The target was a HicA-family addiction module toxin from the Parcubacteria group, possibly a single domain of the full protein. The site spanned a helix face, a neighboring stretch of strands and the surrounding loops, and the binder was a 122-residue nanobody. Nothing was measured: the complexes were predicted, and every effect on binding was judged from those models.

Target sequence: MSNDIKHKDLYLKLGNIKRAEEWLKAAETLNLRICGGGKHPYTIRDPKKPDDNGKGSLIAVIQTTLHKTINQKIFKEILKFGIPEEDIWRALDLL

Starting nanobody: QVQLAESGGGLVQAGGSLRLSCAASGRISYIFNMGWFRQAPGKERDFVAGIQWRNGNTYYADSVKGRFTITRDNYKNTLYLQMDSLKPEDTAVYYCKGLFILGGSGSVVNVWGQGTLVTVSS

The two are predicted to dock like this:
């Protein structure tokens, strides 16, 4: 995990992300689809798939309470989808 | 707060067309996305079409793909749905939905319109 992350200092400080809008704006910058809200959590989804509440397009769930462990999970799920690490940091306005 | 107002619903014969509008008003700092949902009597509210506001990417339910076109007017904060080749199965109340950041508070909110009825007769 740590050995796979180039910017380990930034990764360890992901607890500084407190508000869902930071992830929503990042997802938008990365051209990922944003769904959910209201009764359902916000989700980040594959823009090439039409489902807005199924599992087929799901990349990440943005939990209502954001802390370091949750933010690190969201980050890694976006990485696993195939977004380059540096692009994620730039989308978060951290690089 | 933000309010959504739908218009353009009505009665139309099968094969006909309608254009729905949804105007967003209030203290809006940012628009993430907007979309259309529909609810036929006795059924769940179903996704119809959506648009990611800044990049213009559109999404359609399979049942409407090729017949419906979602568009936006960024200057008017208005969402449109052009519905062509209408079928009796398209009969429903159509709802506009949007995801916004409020001016002032900075809160992220989902907002629904009150709906506009579309009836497609055979």
């Amino acid at each position: 995990m740590s050995n796979d992350i180039k910017h380990k200092d930034l990764y360890l400080k992901l607890g500084n992300i407190k508000r869902a809008e930071e992830w929503l704006k990042a997802a938008e910058t990365l051209n990922l689809r944003i769904c959910g809200g209201g009764k359902h959590p916000y989700t980040i989804r594959d823009p090439k798939k039409p489902d807005d509440n199924g599992k087929g397009s799901l990349i990440a769930v943005i939990q209502t309470t954001l802390h370091k462990t949750i933010n690190q999970k969201i980050f890694k799920e976006i990485l696993k989808f195939g977004i380059p690490e540096e692009d994620i940091w730039r989308a978060l306005d951290l690089l | 707060q933000v309010q959504l107002a739908e218009s353009g619903g009505g009665l139309v014969q099968a094969g006909g067309s309608l254009r729905l509008s949804c105007a967003a008003s209030g203290r809006i700092s940012y628009i993430f996305n907007m979309g259309w949902f529909r609810q036929a009597p006795g059924k769940e509210r179903d996704f119809v079409a959506g648009i990611q506001w800044r990049n213009g990417n559109t999404y359609y339910a399979d049942s409407v793909k090729g017949r419906f076109t979602i568009t936006r007017d960024n200057y008017k904060n208005t969402l449109y749905l052009q519905m062509d080749s209408l079928k009796p199965e398209d009969t429903a109340v159509y709802y506009c939905k949007g995801l916004f950041i409020l001016g002032g508070s900075g809160s992220v909110v989902n907002v629904w319109g009150q709906g506009t009825l579309v009836t497609v007769s055979s």

Residues are numbered sequentially along each chain, without an antibody numbering scheme. On the target, the helix presented A20, E21, L24, K25 and E28, the strands R33, I34, C35 and Y42, and the loops N31, L32, G36 to G38, P47, P50 and D52. Each variant was compared with the baseline, the best design up to that point.

The first variant, F32->R in CDR1, was computed to be strongly unfavorable. The phenylalanine had rested on the target's L24, K25 and I34. Arginine kept L24 and formed salt bridges with E21 and E28, but the pose shifted, and the binder's Y30 and F47 lost their contacts with the target's E28 and D52. Charge pairing apparently could not replace a ring lying on nonpolar side chains. The baseline was kept.

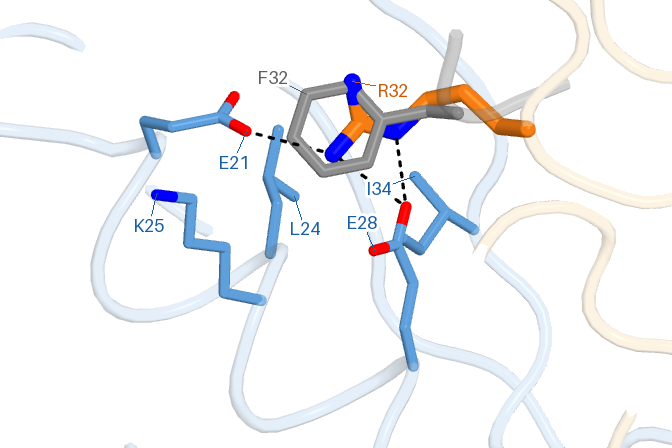
F32->R beside target E21, L24, K25, E28 and I34, with the old side chain in gray, the new one in orange and target residues in blue. These views use one predicted model apiece and draw its polar contacts as dashes; the discussion ignores those that don't recur across predictions.

V109->I in CDR3 left predicted binding essentially unchanged. Neither side chain made lasting contact with the target, so the extra carbon probably had nothing to engage. Valine stayed.

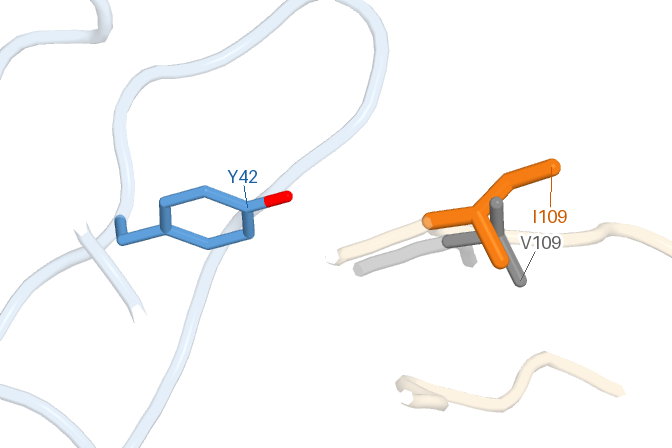
V109->I, shown with target Y42.

For N33->D in CDR1, the predicted effect was strongly negative. Asparagine had hydrogen-bonded to the backbone of the target's I34, whereas the aspartate variant could not be placed on the target with confidence. Aspartate has nearly the same shape but is charged and lacks the amide donor, which may be costly this close to the strand. Without a reliable pose that remained an inference, and the replacement was dropped.

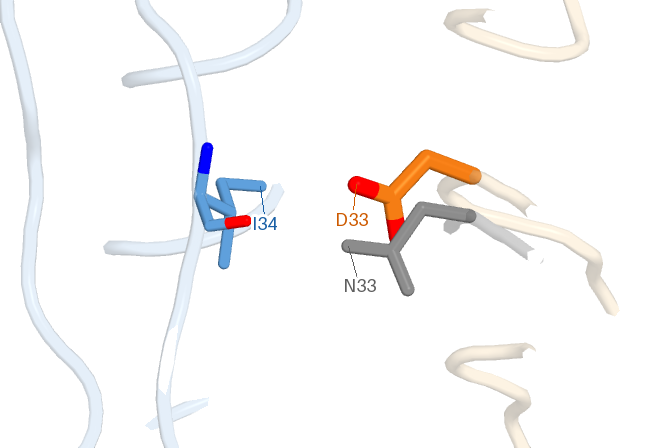
N33->D, shown with target I34.

N33->T in CDR1 together with S107->D in CDR3 gave a variant expected to be a stronger binder. Threonine gave up the backbone hydrogen bond and only grazed the target's I34, while position 107 had no consistent contact before or after. The binder's F32 gained packing against the target's E21. The asparagine's hydrogen bond was evidently dispensable, although the gain could not be assigned to either replacement alone. Both entered the baseline.

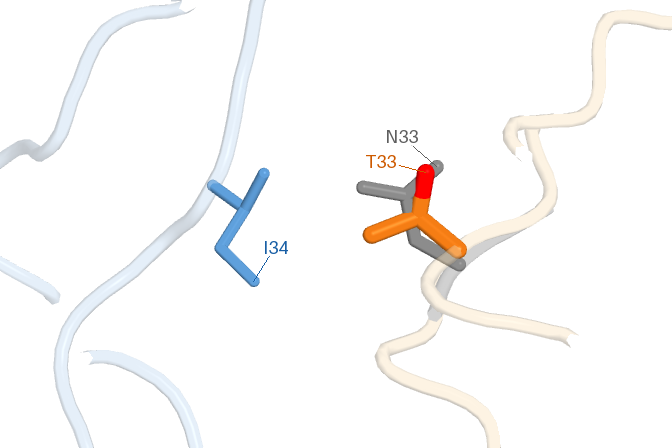
N33->T, shown with target I34.

Y30->I in CDR1 was computed to be unfavorable. Tyrosine had lain against the target's K25 and E28 and hydrogen-bonded to E28, but isoleucine reached only K25. Contacts also rearranged elsewhere, including a new salt bridge from the binder's D107 to the target's R19, without making up the difference. The ring's reach and its hydroxyl probably suited this charged part of the helix, and tyrosine was retained.

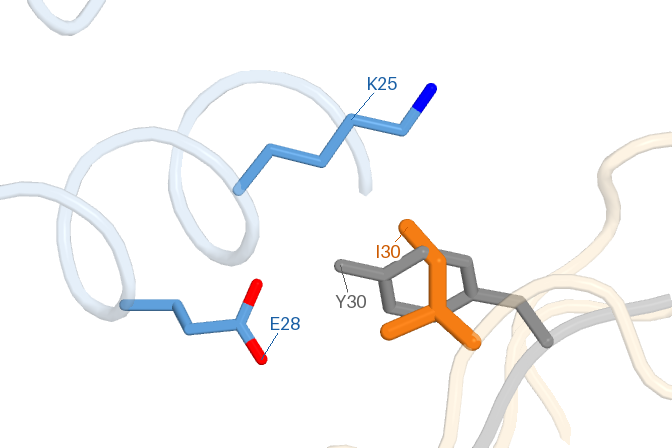
Y30->I, shown with target K25 and E28.

With R54->Y in CDR2, the nanobody was expected to be a much weaker binder. Both side chains packed against the target's E28, and the only loss elsewhere was the contact between binder F32 and target E21. That did little to explain so large a drop. Removing a positive charge near the glutamate may have mattered, though no salt bridge had been modelled there. Arginine stayed.

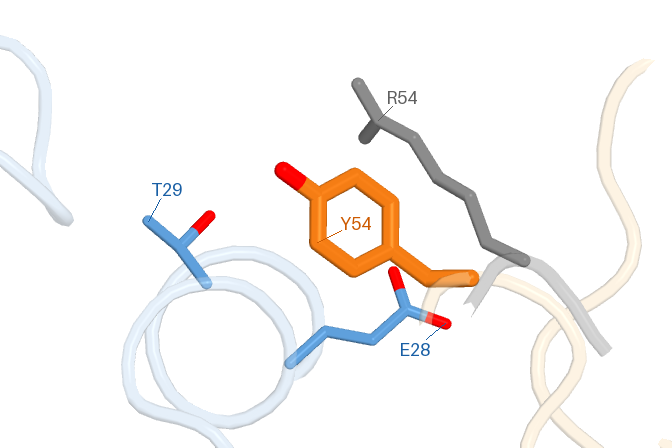
R54->Y, shown with target E28 and T29.

The predicted effect of V108->L in CDR3 was positive. Valine had touched the target's E21 and Y42, and leucine kept Y42 while trading E21 for L24. The longer side chain seemed to bridge nonpolar surfaces on the helix and strand, a better match for an aliphatic group than the flank of a glutamate. Leucine was carried forward.

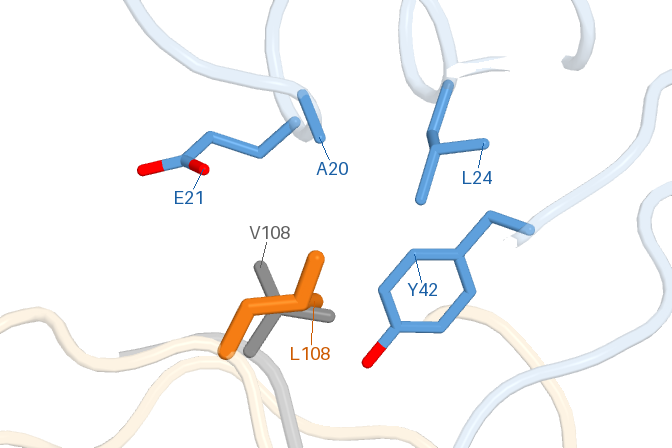
V108->L, shown with target A20, E21, L24 and Y42.

Y59->R in CDR2 was expected to make a weaker binder. Tyrosine had packed on the target's R33 and P47. Arginine gained a salt bridge to D52 and a hydrogen bond to the P50 backbone, but left P47 and brought its positive charge close to R33. The binder's Q52 also lost its packing on R33. Repulsion and the loss of the ring's fit plausibly outweighed the new polar contacts, and the baseline stood.

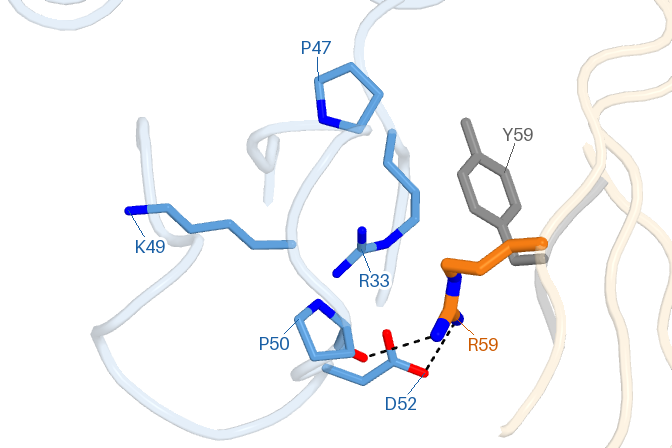
Y59->R, shown with target R33, P47, K49, P50 and D52.

F32->Y in CDR1 was computed to be highly unfavorable. The ring stayed on the target's L24 but exchanged E21 and K25 for E28. The binder's Y30 also lost its packing on K25, and its I101 came away from E21. Together with the arginine result, this suggested a closely fitted spot where even an added hydroxyl disturbs the surrounding packing. Phenylalanine remained.

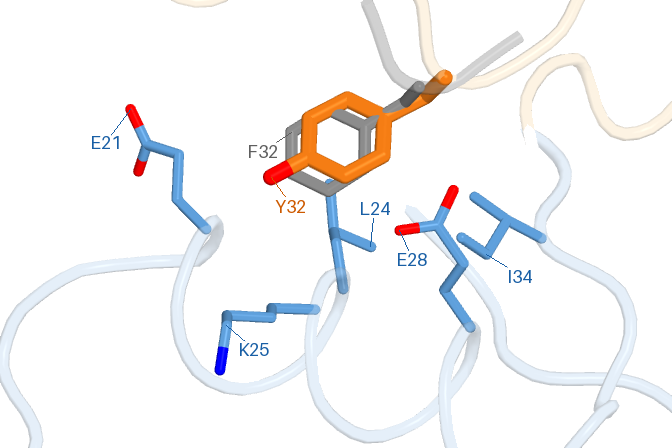
F32->Y, shown with target E21, L24, K25, E28 and I34.

T33->E in CDR1 had a large negative predicted effect. In the current baseline threonine packed on the target's I34, which glutamate scarcely reached. The binder's Q52 lost both its packing on the target's R33 and its hydrogen bond to the I34 backbone. Both acidic residues tried here had fared badly, pointing to a preference for a compact, neutral side chain, so threonine was kept.

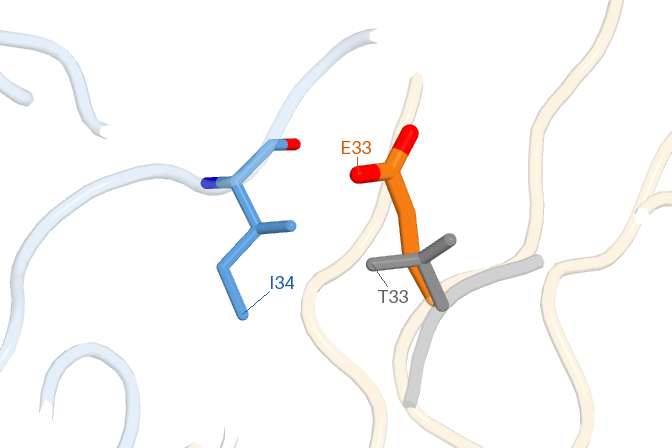
T33->E, shown with target I34.

The Y59->W variant in CDR2 was expected to be a far weaker binder. Tryptophan still lay on the target's R33 and added a hydrogen bond to D52, but it lost P47, and the binder's Q52 again came off R33. Since tryptophan is neutral, repulsion could not be the whole story at this position. Tyrosine's particular fit against both R33 and P47 was the likelier requirement, and it stayed.

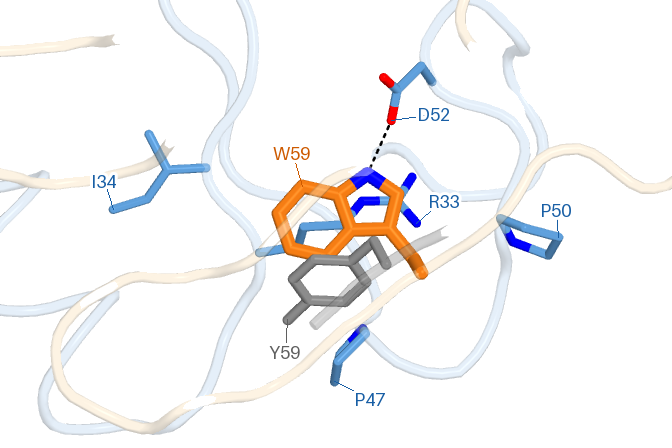
Y59->W, shown with target R33, I34, P47, P50 and D52.

L99->I in CDR3 was computed to be favorable. Both isomers packed on the target's Y42, and the differences appeared nearby, where the binder's L108 gained the target's A20 and its N110 gained G38. Branching closer to the backbone may have helped the loop settle against the site. Isoleucine joined the baseline.

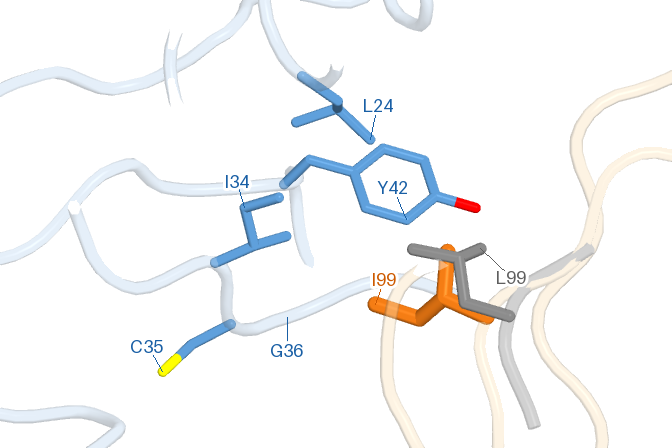
L99->I, shown with target L24, I34, C35, G36 and Y42.

On this updated baseline, Y59->R had a strongly negative predicted effect. Arginine again left the target's P47 and sat near the like charge of R33, now packing on P50 and hydrogen-bonding to its backbone and to N53. The binder's T33 and F47 lost their packing on the target's I34 and D52. Binder K65 formed a salt bridge with target D51, but binder D62 also came close to that acid. New polar contacts once more seemed a poor exchange for tyrosine's fit, and the variant was set aside.

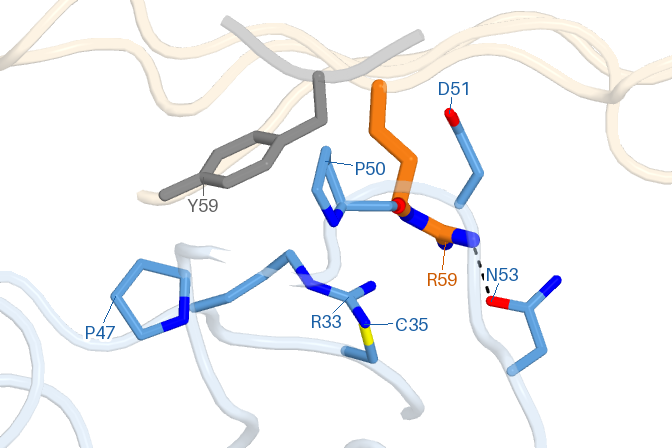
Y59->R, shown with target R33, C35, P47, P50, D51 and N53.

Combining I99->F and N110->K in CDR3 was computed to be very unfavorable. Phenylalanine added the target's I34 to the existing Y42 contact. Where asparagine had rested on G37 and G38, lysine lay along G36, G37 and Y42 and hydrogen-bonded to the backbone of G38 and H40. Meanwhile, the binder's T33 lost I34 and its L108 lost A20. The larger side chains may have displaced their neighbors, but their effects could not be separated. Neither was kept.

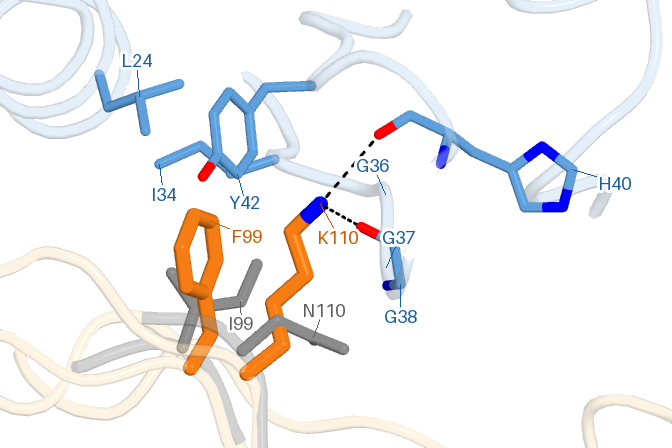
I99->F and N110->K, shown with target L24, I34, G36, G37, G38, H40 and Y42.

I99->V in CDR3 was predicted to be about neutral. Valine preserved the packing on the target's Y42, and the binder's N110 gained packing and a hydrogen bond with that same tyrosine. Valine shares isoleucine's branching next to the backbone, which supported the idea that shape mattered here more than length. With no clear gain, isoleucine stayed.

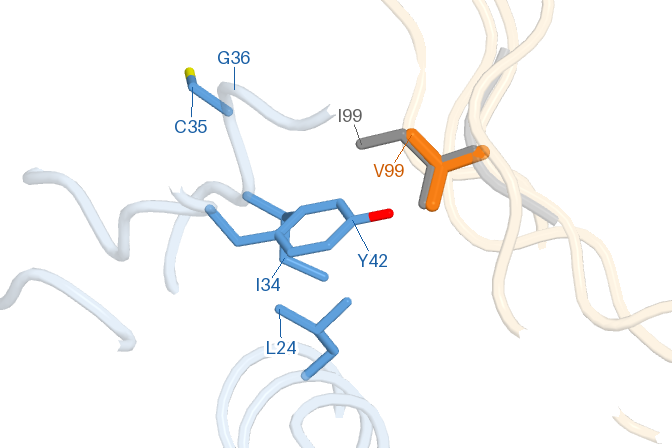
I99->V, shown with target L24, I34, C35, G36 and Y42.

F32->Y in CDR1 paired with I99->Q in CDR3 was expected to yield a much weaker binder. The original side chains had covered the target's E21, L24, K25, I34 and Y42, but no reliable pose emerged for the variant, so its contacts were unknown. Both replacements added polarity at packing positions. F32->Y had already been very unfavorable alone, leaving glutamine's share unresolved, and the pair was discarded.

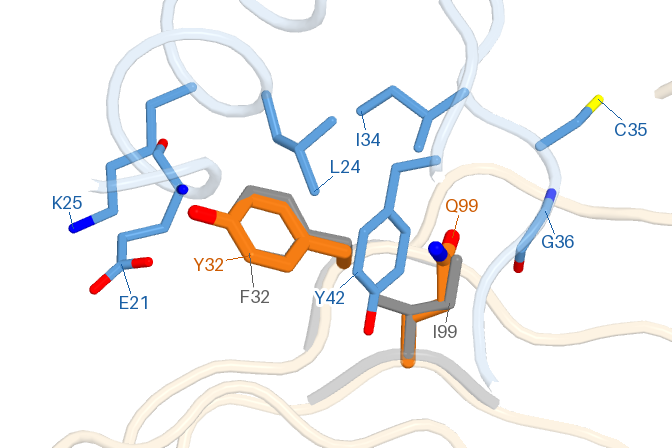
F32->Y and I99->Q laid onto the baseline's pose, shown with target E21, L24, K25, I34, C35, G36 and Y42.

The best design overall carried N33->T, L99->I, S107->D and V108->L. It had a confidently modelled interface and was expected to be a much stronger binder than the starting nanobody.

Final sequence: QVQLAESGGGLVQAGGSLRLSCAASGRISYIFTMGWFRQAPGKERDFVAGIQWRNGNTYYADSVKGRFTITRDNYKNTLYLQMDSLKPEDTAVYYCKGIFILGGSGDLVNVWGQGTLVTVSS

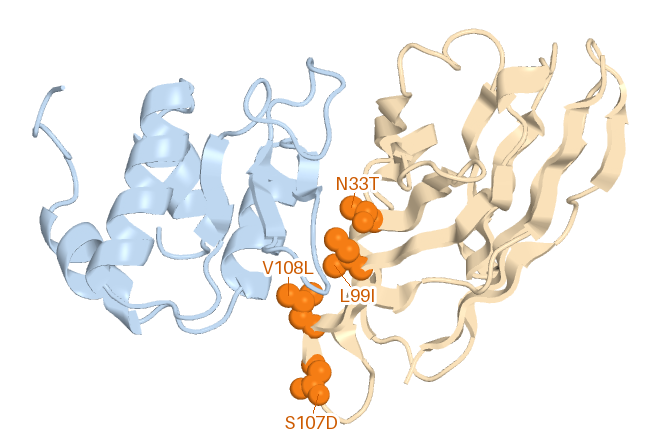
The final complex, with the target in pale blue, the binder in pale orange and the side chains that differ from the start as orange spheres.

For this target, the predictions favored closely fitted packing across the helix and strands. In the binder, that meant phenylalanine at 32 against the target's E21, L24, K25 and I34, leucine at 108 spanning A20, E21, L24 and Y42, and isoleucine or valine at 99 on Y42. Position 33 suited a small, neutral residue beside I34. At the edges, the models preferred tyrosine at 30 and arginine at 54 near the target's E28, and tyrosine at 59 on R33 and P47. Binder Q52, N55 and K97 supplied hydrogen bonds to the strand and loops, though they were never varied.

The predictions argued against acids at 33, polar or charged groups at 32, arginine or tryptophan at 59, and enlarging 99 and 110 together. Added salt bridges and hydrogen bonds repeatedly failed to compensate when the existing packing was disturbed.